Fitting a minibinder to a TetR family regulator

A phenylalanine projects from a helix of our target, a TetR family transcriptional regulator from Dyadobacter, and both helices of an 84-residue minibinder meet around its ring. Every structure and effect described here comes from computer prediction, and none has been confirmed by experiment.

Target sequence: MSMLRNATRSKILKTALEIVKNDGWPGLSMRRIAEKINYTPPVIYDHFEGKDAIITELTANGFRKLYAAIKKARALSLPAHQRLEAMWKAYWNFAVSNQELYRSMYGVEVSCSAMKEGFHKATEIPGLFGEVIREILPGETASDELVGAKYYMFWSTVHGLIAINLVHKGMSDQINQIVLHEALRAQLAMVNA

Starting binder: GRRDDDDDLEDKREELEYYENKLKRSKELYEEFAEEMERDARGGGSSSLTRFAQRMQLAMAARIIDHTKAAIALLEAEIEELER

Backbone model:
Amino acid sequence: MSMLRNATRSKILKTALEIVKNDGWPGLSMRRIAEKINYTPPVIYDHFEGKDAIITELTANGFRKLYAAIKKARALSLPAHQRLEAMWKAYWNFAVSNQELYRSMYGVEVSCSAMKEGFHKATEIPGLFGEVIREILPGETASDELVGAKYYMFWSTVHGLIAINLVHKGMSDQINQIVLHEALRAQLAMVNA
Amino acid sequence: GRRDDDDDLEDKREELEYYENKLKRSKELYEEFAEEMERDARGGGSSSLTRFAQRMQLAMAARIIDHTKAAIALLEAEIEELER
Repeated sequence: MSMLRNATRSKILKTALEIVKNDGWPGLSMRRIAEKINYTPPVIYDHFEGKDAIITELTANGFRKLYAAIKKARALSLPAHQRLEAMWKAYWNFAVSNQELYRSMYGVEVSCSAMKEGFHKATEIPGLFGEVIREILPGETASDELVGAKYYMFWSTVHGLIAINLVHKGMSDQINQIVLHEALRAQLAMVNA
Repeated sequence: GRRDDDDDLEDKREELEYYENKLKRSKELYEEFAEEMERDARGGGSSSLTRFAQRMQLAMAARIIDHTKAAIALLEAEIEELER
């Protein structure tokens, strides 16, 4: 059992995330990680082939964290409309609390390995939302196409608001909450229509 | 000083290499995704939710390619300036 290797690997990832949170993705380098934890670059390369491998693993951790947050909101003892709202609020809260990870998950900082993973696992997070949307839609025979369209309606709105805030520093937290609330409320009313 | 300039140049060359590799691989992935989506459409095997999600991933890949091209152009200009 290589507990020391696992501990070192975890320290590298934690340090990389700290650098990214403080300096953004352009500030991340193998040299800076090694410096920060008082190692040499060869030690970092023993664990990761390069910057792309570190970005890929941090991105995977981001998706796991987002999945867990959404799944937790889905499990609330609430009517389906309120669960769907809670799930989108959890998505929003993750994105604003983890802006640089979100950039590596859905923005221009996505690594090539993460793009491939995201494509092949494209339905994992949408599937959580699709399940609840299907509960809300009239009748048992809600079409697969309609569920997909409703998911895309919500995602486009929430992601668009996040993306605006990532590019332009956004609006105040208070204004963002008002806009998110009003947008979700309108869209939830339309799911039943 | 000159040592600082040499460090800056080395850093930018490493970053340029990263983005050049990313551009090549992202173009390859874009074509792979497009081909897989076309094959699945002919086979009728994927759900609407999967098709929407995958189409969004493909659109994001296209944006990444464009952004990477811009980053390369900027880095090339910066490197040229430092080499003068």

That ring is the target's Phe119. Each mutant is built from the best design so far and compared with it, and edits always refer to the binder.

1. Problem: If p.Leu29Tyr goes into the binder, is the predicted complex more or less stable? Solution: Less stable. Leu29, on the first helix, rests against the target's Cys112, Met115 and Lys116. With tyrosine, the binder cannot be placed reliably, so the new contacts are unknown. The larger, more polar side chain may not fit. Leucine stays.

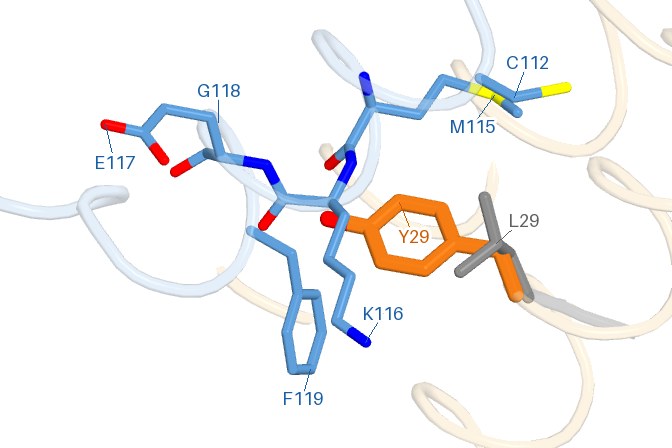
The edit p.Leu29Tyr, overlaid on the earlier pose near Cys112, Met115 and Lys116, with the old side chain gray, the new one orange and target residues blue. The close-ups each come from a single predicted structure, whose polar contacts are dashed; the discussion ignores those that don't recur across predictions.

2. Problem: True or false: together, p.Phe33Lys and p.Met60Val change predicted binding very little. Solution: False; it deteriorates sharply. First-helix Phe33 lies against the target's Met115, Lys116 and Phe119, while second-helix Met60 meets its Tyr106. The mutant has no dependable pose. A charge near the target's lysine or a shortened hydrophobic side chain could each be costly, but their effects cannot be separated. Both edits are dropped.

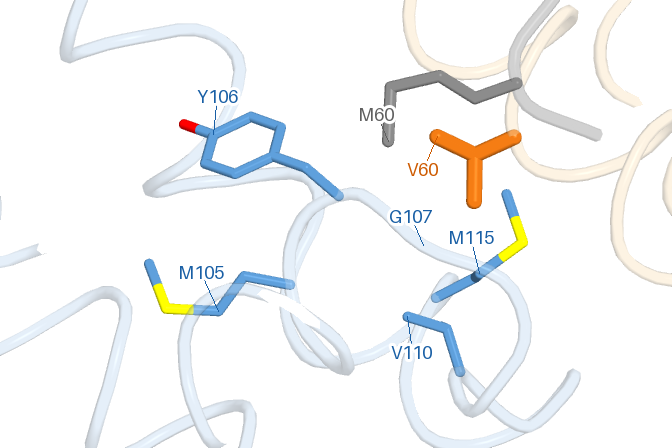
The edit p.Met60Val beside the target's Tyr106, Val110 and Met115.

3. Problem: Do p.Lys22Met and p.Ser48Asn make the modelled association less stable? Solution: Yes, much less. First-helix Lys22 hydrogen-bonds to the backbone of the target's loop residues Val108 and Val110, which methionine's side chain cannot do. Second-helix Ser48 sits against the target's Asp144 and Glu145, with a backbone hydrogen bond to Asp144. The mutant's placement is uncertain, and either edit could be responsible. Neither is kept.

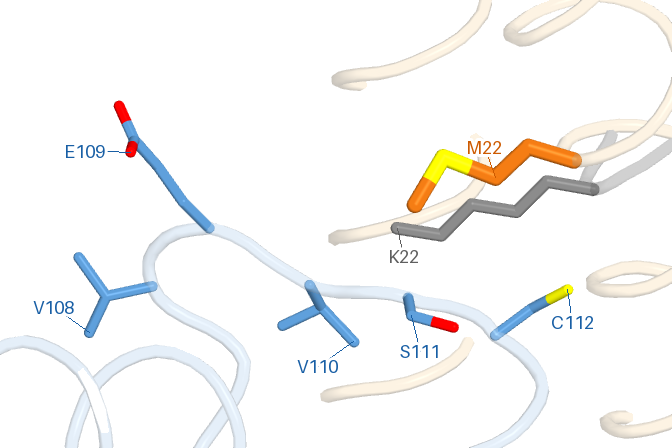
The edit p.Lys22Met beside the target's Val108, Glu109 and Val110.

4. Problem: What consequence does p.Ile64Met have for predicted binding? Solution: Essentially none. On the second helix, Ile64 touches the target's Val108, Val110 and Met115; methionine loses Val110. Binder Arg51 gains a salt bridge and Met60 makes new contacts, but Asp11 loses its bridge to the target's Arg31 and Lys22 its bond to Val108. These changes may cancel out. Isoleucine stays.

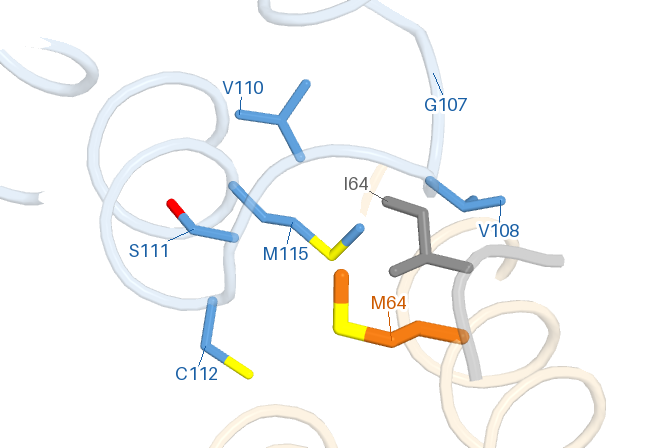
The edit p.Ile64Met among the target's Val108, Val110 and Met115.

5. Problem: Is the effect of p.Arg63Ile on computed affinity positive, negative or null? Solution: Negative. Second-helix Arg63 only grazes the target's Tyr106 and Val108, and isoleucine just brushes Val108. That small difference hardly explains the result. Farther away, binder Met37, Thr50 and Ala53 lose contact with the target's Phe119, Thr123 and Ala122, respectively, suggesting a shift in how the binder sits. Arginine stays.

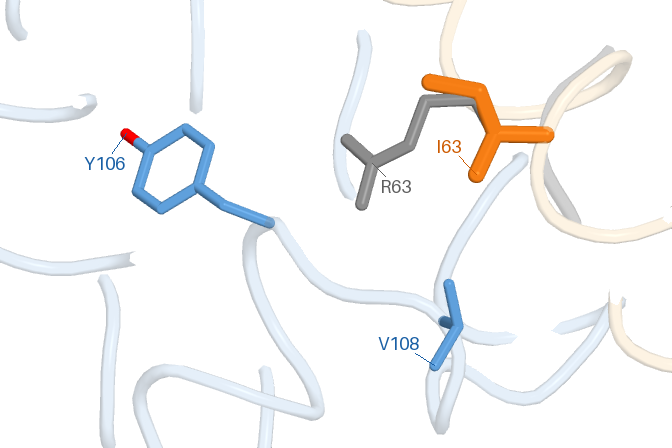
The edit p.Arg63Ile near the target's Tyr106 and Val108.

6. Problem: With p.Met60Leu in the binder, is the modelled complex more or less stable? Solution: More stable. Methionine leans on the target's Tyr106, whereas leucine also reaches Gly107 and Val110 in the adjoining loop. Leucine is similar in size but forks near its tip, which probably fills this hydrophobic corner better. The edit is carried forward.

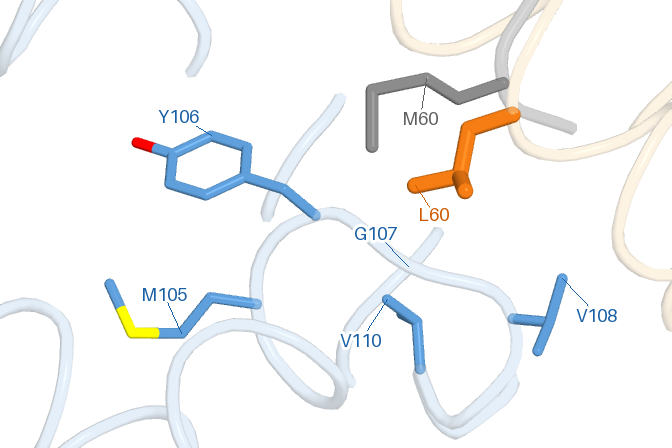
The edit p.Met60Leu beside the target's Tyr106, Gly107 and Val110.

7. Problem: True or false: p.Glu32Lys and p.Leu49Pro together leave predicted binding almost unchanged. Solution: False; it becomes far weaker. First-helix Glu32 is now only loosely in touch with the target's Lys116, while second-helix Leu49 nestles against its Pro126, Gly148 and Tyr151. No trustworthy pose emerges for the mutant. Lysine could repel Lys116, and proline could distort the helix or forfeit leucine's contacts; the blame cannot be assigned. Both edits are dropped.

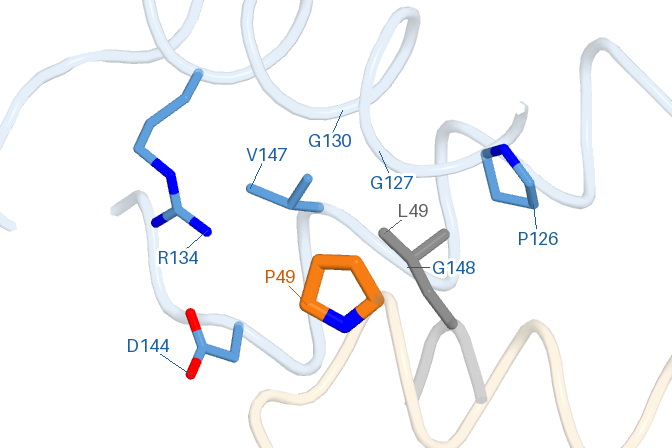
The edit p.Leu49Pro near the target's Pro126, Asp144 and Gly148.

8. Problem: Does p.Leu60Ile make the predicted association less stable? Solution: Yes, it does. Isoleucine keeps the target's Tyr106 but gives up Gly107 and Val110. It has the same atoms as leucine, branched closer to the backbone, so shape appears to matter more here than hydrophobicity alone. Leucine stays.

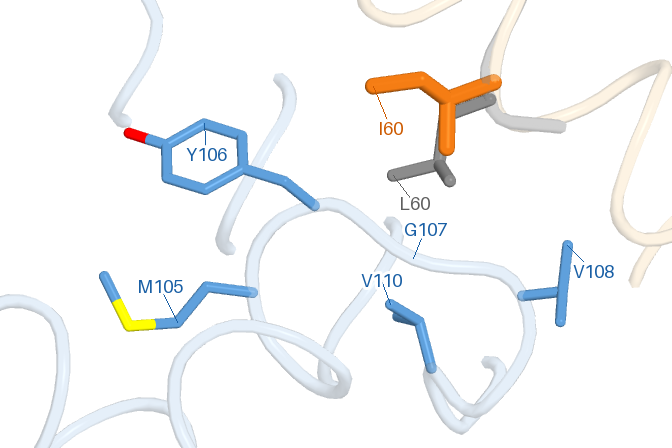
The edit p.Leu60Ile beside the target's Tyr106, Gly107 and Val110.

9. Problem: What does p.Ile64Val do to modelled binding? Solution: Binding becomes much stronger. Isoleucine touches the target's Val108 and Met115, and the shorter valine keeps Val108. Binder Ala61 now meets Met115, while Lys22 loses contact with the target's Cys112. The contacts alone do not explain so large a gain. Since the longer methionine brought no benefit, a smaller side chain may let the helix settle better. Valine is carried forward.

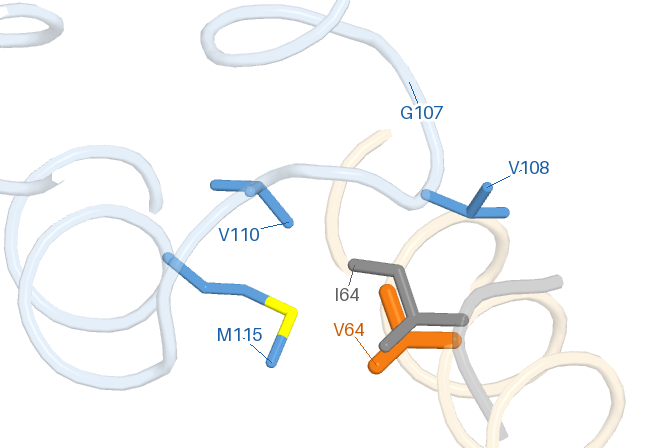
The edit p.Ile64Val near the target's Val108, Val110 and Met115.

10. Problem: Is the joint effect of p.Gln57Tyr and p.Glu80Ala on predicted affinity positive, negative or null? Solution: Positive. Both sit on the second helix. Tyrosine, like glutamine, lies against the target's Gly118 and Phe119, but offers them a broad aromatic face. Position 80 makes no lasting target contact either way. Binder Glu32 gains a salt bridge to Lys116, Glu36 a hydrogen bond to His120, and Met56 a contact with Tyr106. Tyrosine is the likelier contributor, though it is not tested alone. Both edits are carried forward.

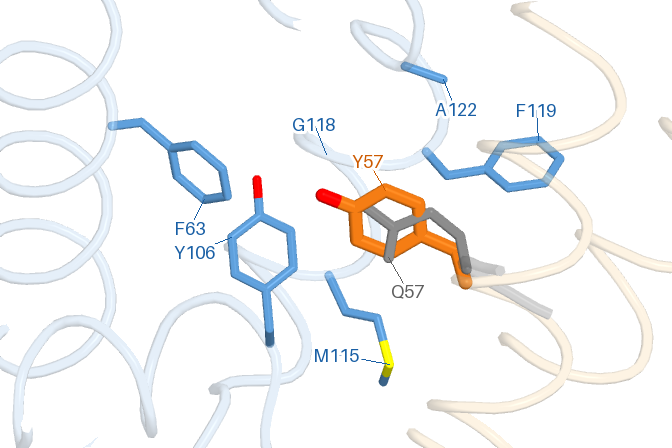
The edit p.Gln57Tyr beside the target's Gly118 and Phe119.

11. Problem: If p.Phe33Val goes in, is the computed complex more or less stable? Solution: Far less stable. Phenylalanine spans the target's Met115, Lys116 and Phe119, but valine reaches only Phe119. Binder Tyr57 picks up Met115, yet Leu29, Glu36 and Met37 all lose interactions. The large ring seems to support this whole stretch of the first helix. Phenylalanine stays.

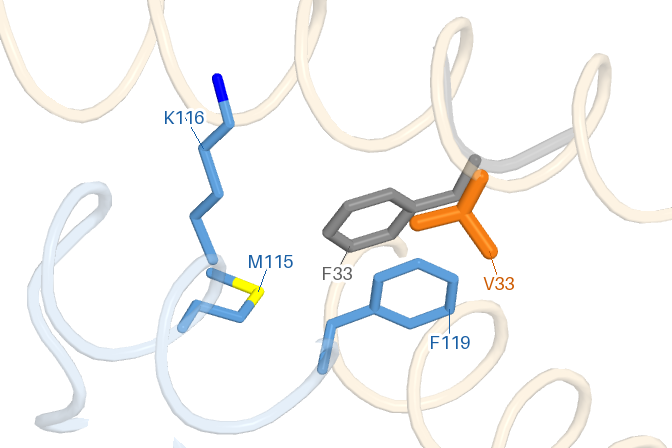
The edit p.Phe33Val facing the target's Met115, Lys116 and Phe119.

12. Problem: True or false: p.Asp7Arg changes predicted binding very little. Solution: True. Asp7, early in the first helix, has only glancing contact with the target's Arg31. Arginine puts a like charge near Arg31 but forms a salt bridge with the target's Glu35. Repulsion and attraction may balance at this edge of the interface. Aspartate stays.

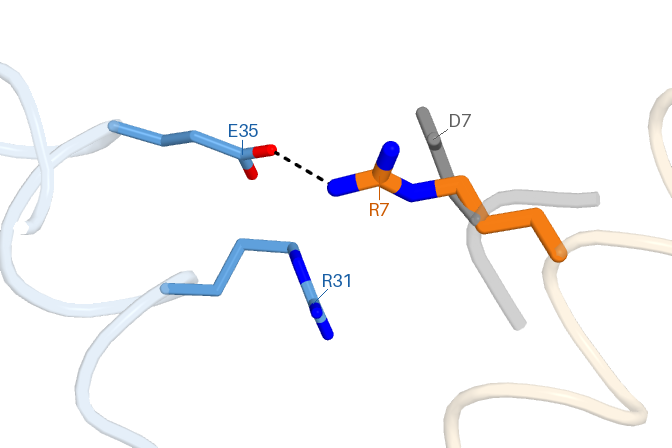
The edit p.Asp7Arg near the target's Arg31 and Glu35.

13. Problem: Does p.Phe52Ile make the modelled association less stable? Solution: No, stability is about the same. At this second-helix position, both side chains rest against the target's Gly148 and Tyr152. A smaller hydrophobic group apparently covers the patch adequately without a ring. With no gain, phenylalanine stays.

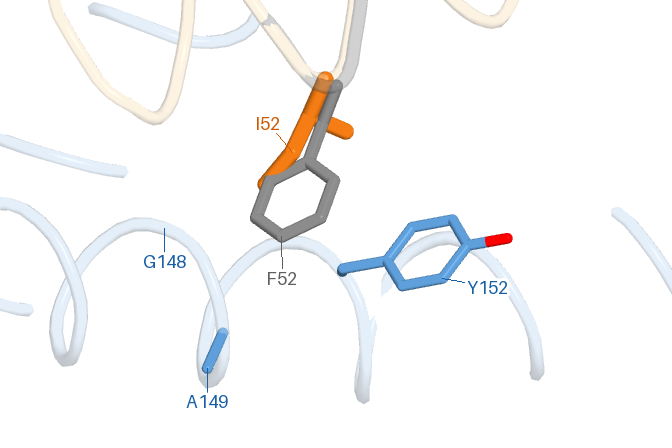
The edit p.Phe52Ile beside the target's Gly148 and Tyr152.

14. Problem: What consequence does p.Ala53Met have for computed binding? Solution: Practically none. Second-helix Ala53 touches the target's Ala122, and methionine extends to Pro126 and Tyr151 as well. The added contacts bring no evident benefit, perhaps because holding a flexible side chain still has its own cost. Alanine stays.

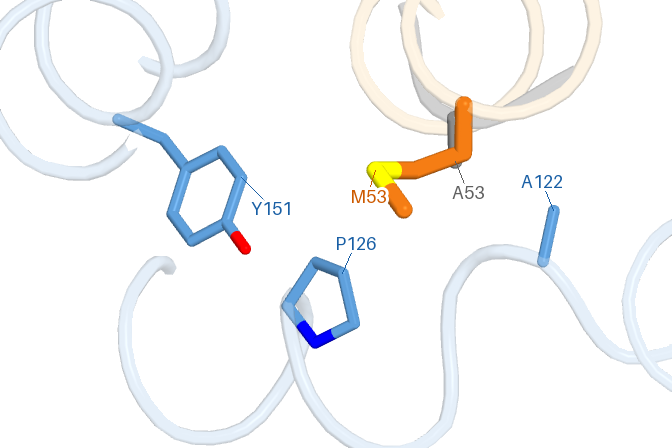
The edit p.Ala53Met near the target's Ala122, Pro126 and Tyr151.

15. Problem: Is the effect of p.Phe33Met on predicted affinity positive, negative or null? Solution: Negative. Like valine, methionine keeps the target's Phe119 and loses Met115 and Lys116. The penalty is milder, possibly because methionine replaces more of the ring's bulk, but neither substitute has its flat, wide surface. Phenylalanine stays.

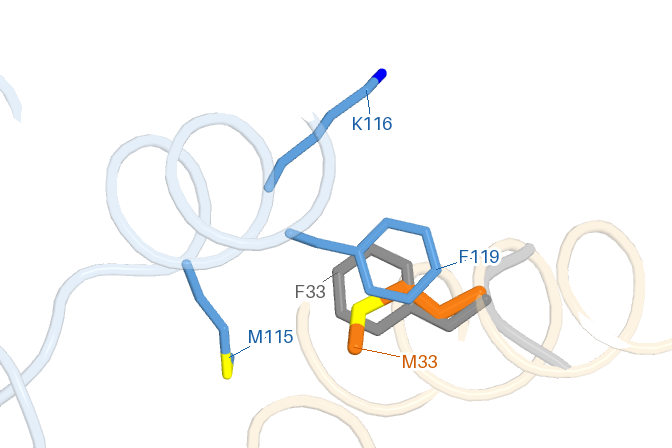
The edit p.Phe33Met facing the target's Met115, Lys116 and Phe119.

16. Problem: With p.Glu36Leu in the binder, is the predicted complex more or less stable? Solution: About equally stable. First-helix Glu36 touches the target's Phe119 and hydrogen-bonds to its His120. Leucine keeps only the Phe119 contact, while binder Tyr57 gains the target's Ala122. The hydrogen bond may be worth little, or hydrophobic contact may compensate. Glutamate stays.

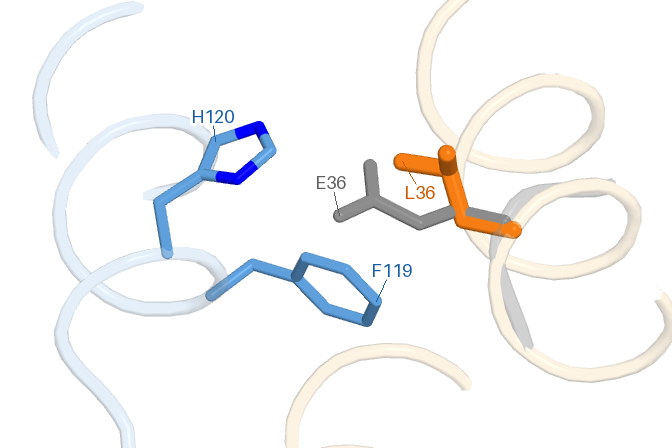
The edit p.Glu36Leu beside the target's Phe119 and His120.

The best design overall carries p.Gln57Tyr, p.Met60Leu, p.Ile64Val and p.Glu80Ala. Its interface is modelled with confidence, and it is predicted to bind far better than the starting binder.

Final binder: GRRDDDDDLEDKREELEYYENKLKRSKELYEEFAEEMERDARGGGSSSLTRFAQRMYLALAARVIDHTKAAIALLEAEIAELER

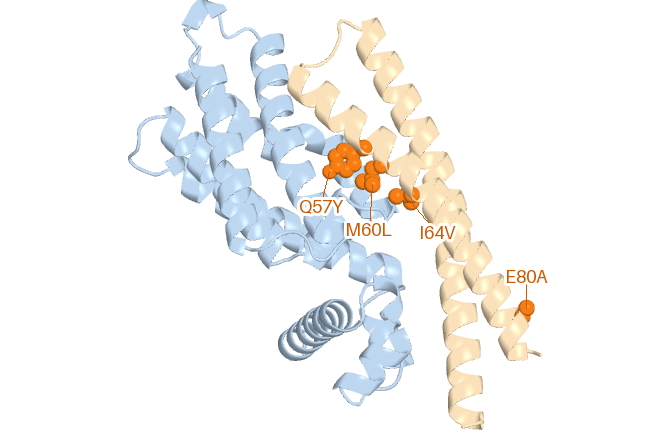
The whole final complex, with the target pale blue, the binder pale orange and side chains that differ from the start as orange spheres.

So what does this target want? The predictions favor closely fitted hydrophobic side chains along its surface from Tyr106 to Phe119. On the binder's first helix, that means leucine at 29 and phenylalanine's broad ring at 33. On the second, it means leucine at 60, a compact valine at 64 and probably tyrosine at 57. Valine touches Met115 as well as Val108 in the final model.

Around this core, the predictions support keeping binder Arg63 and, more tentatively, Lys22, Glu32, Ser48 and Leu49, which are only changed in pairs. Positions 7, 36, 52 and 53 tolerate the substitutions tried without benefiting. The models argue against tyrosine at 29, smaller side chains at 33 and isoleucine at 60 or 63. They favor a matching shape over added bulk or contact for its own sake.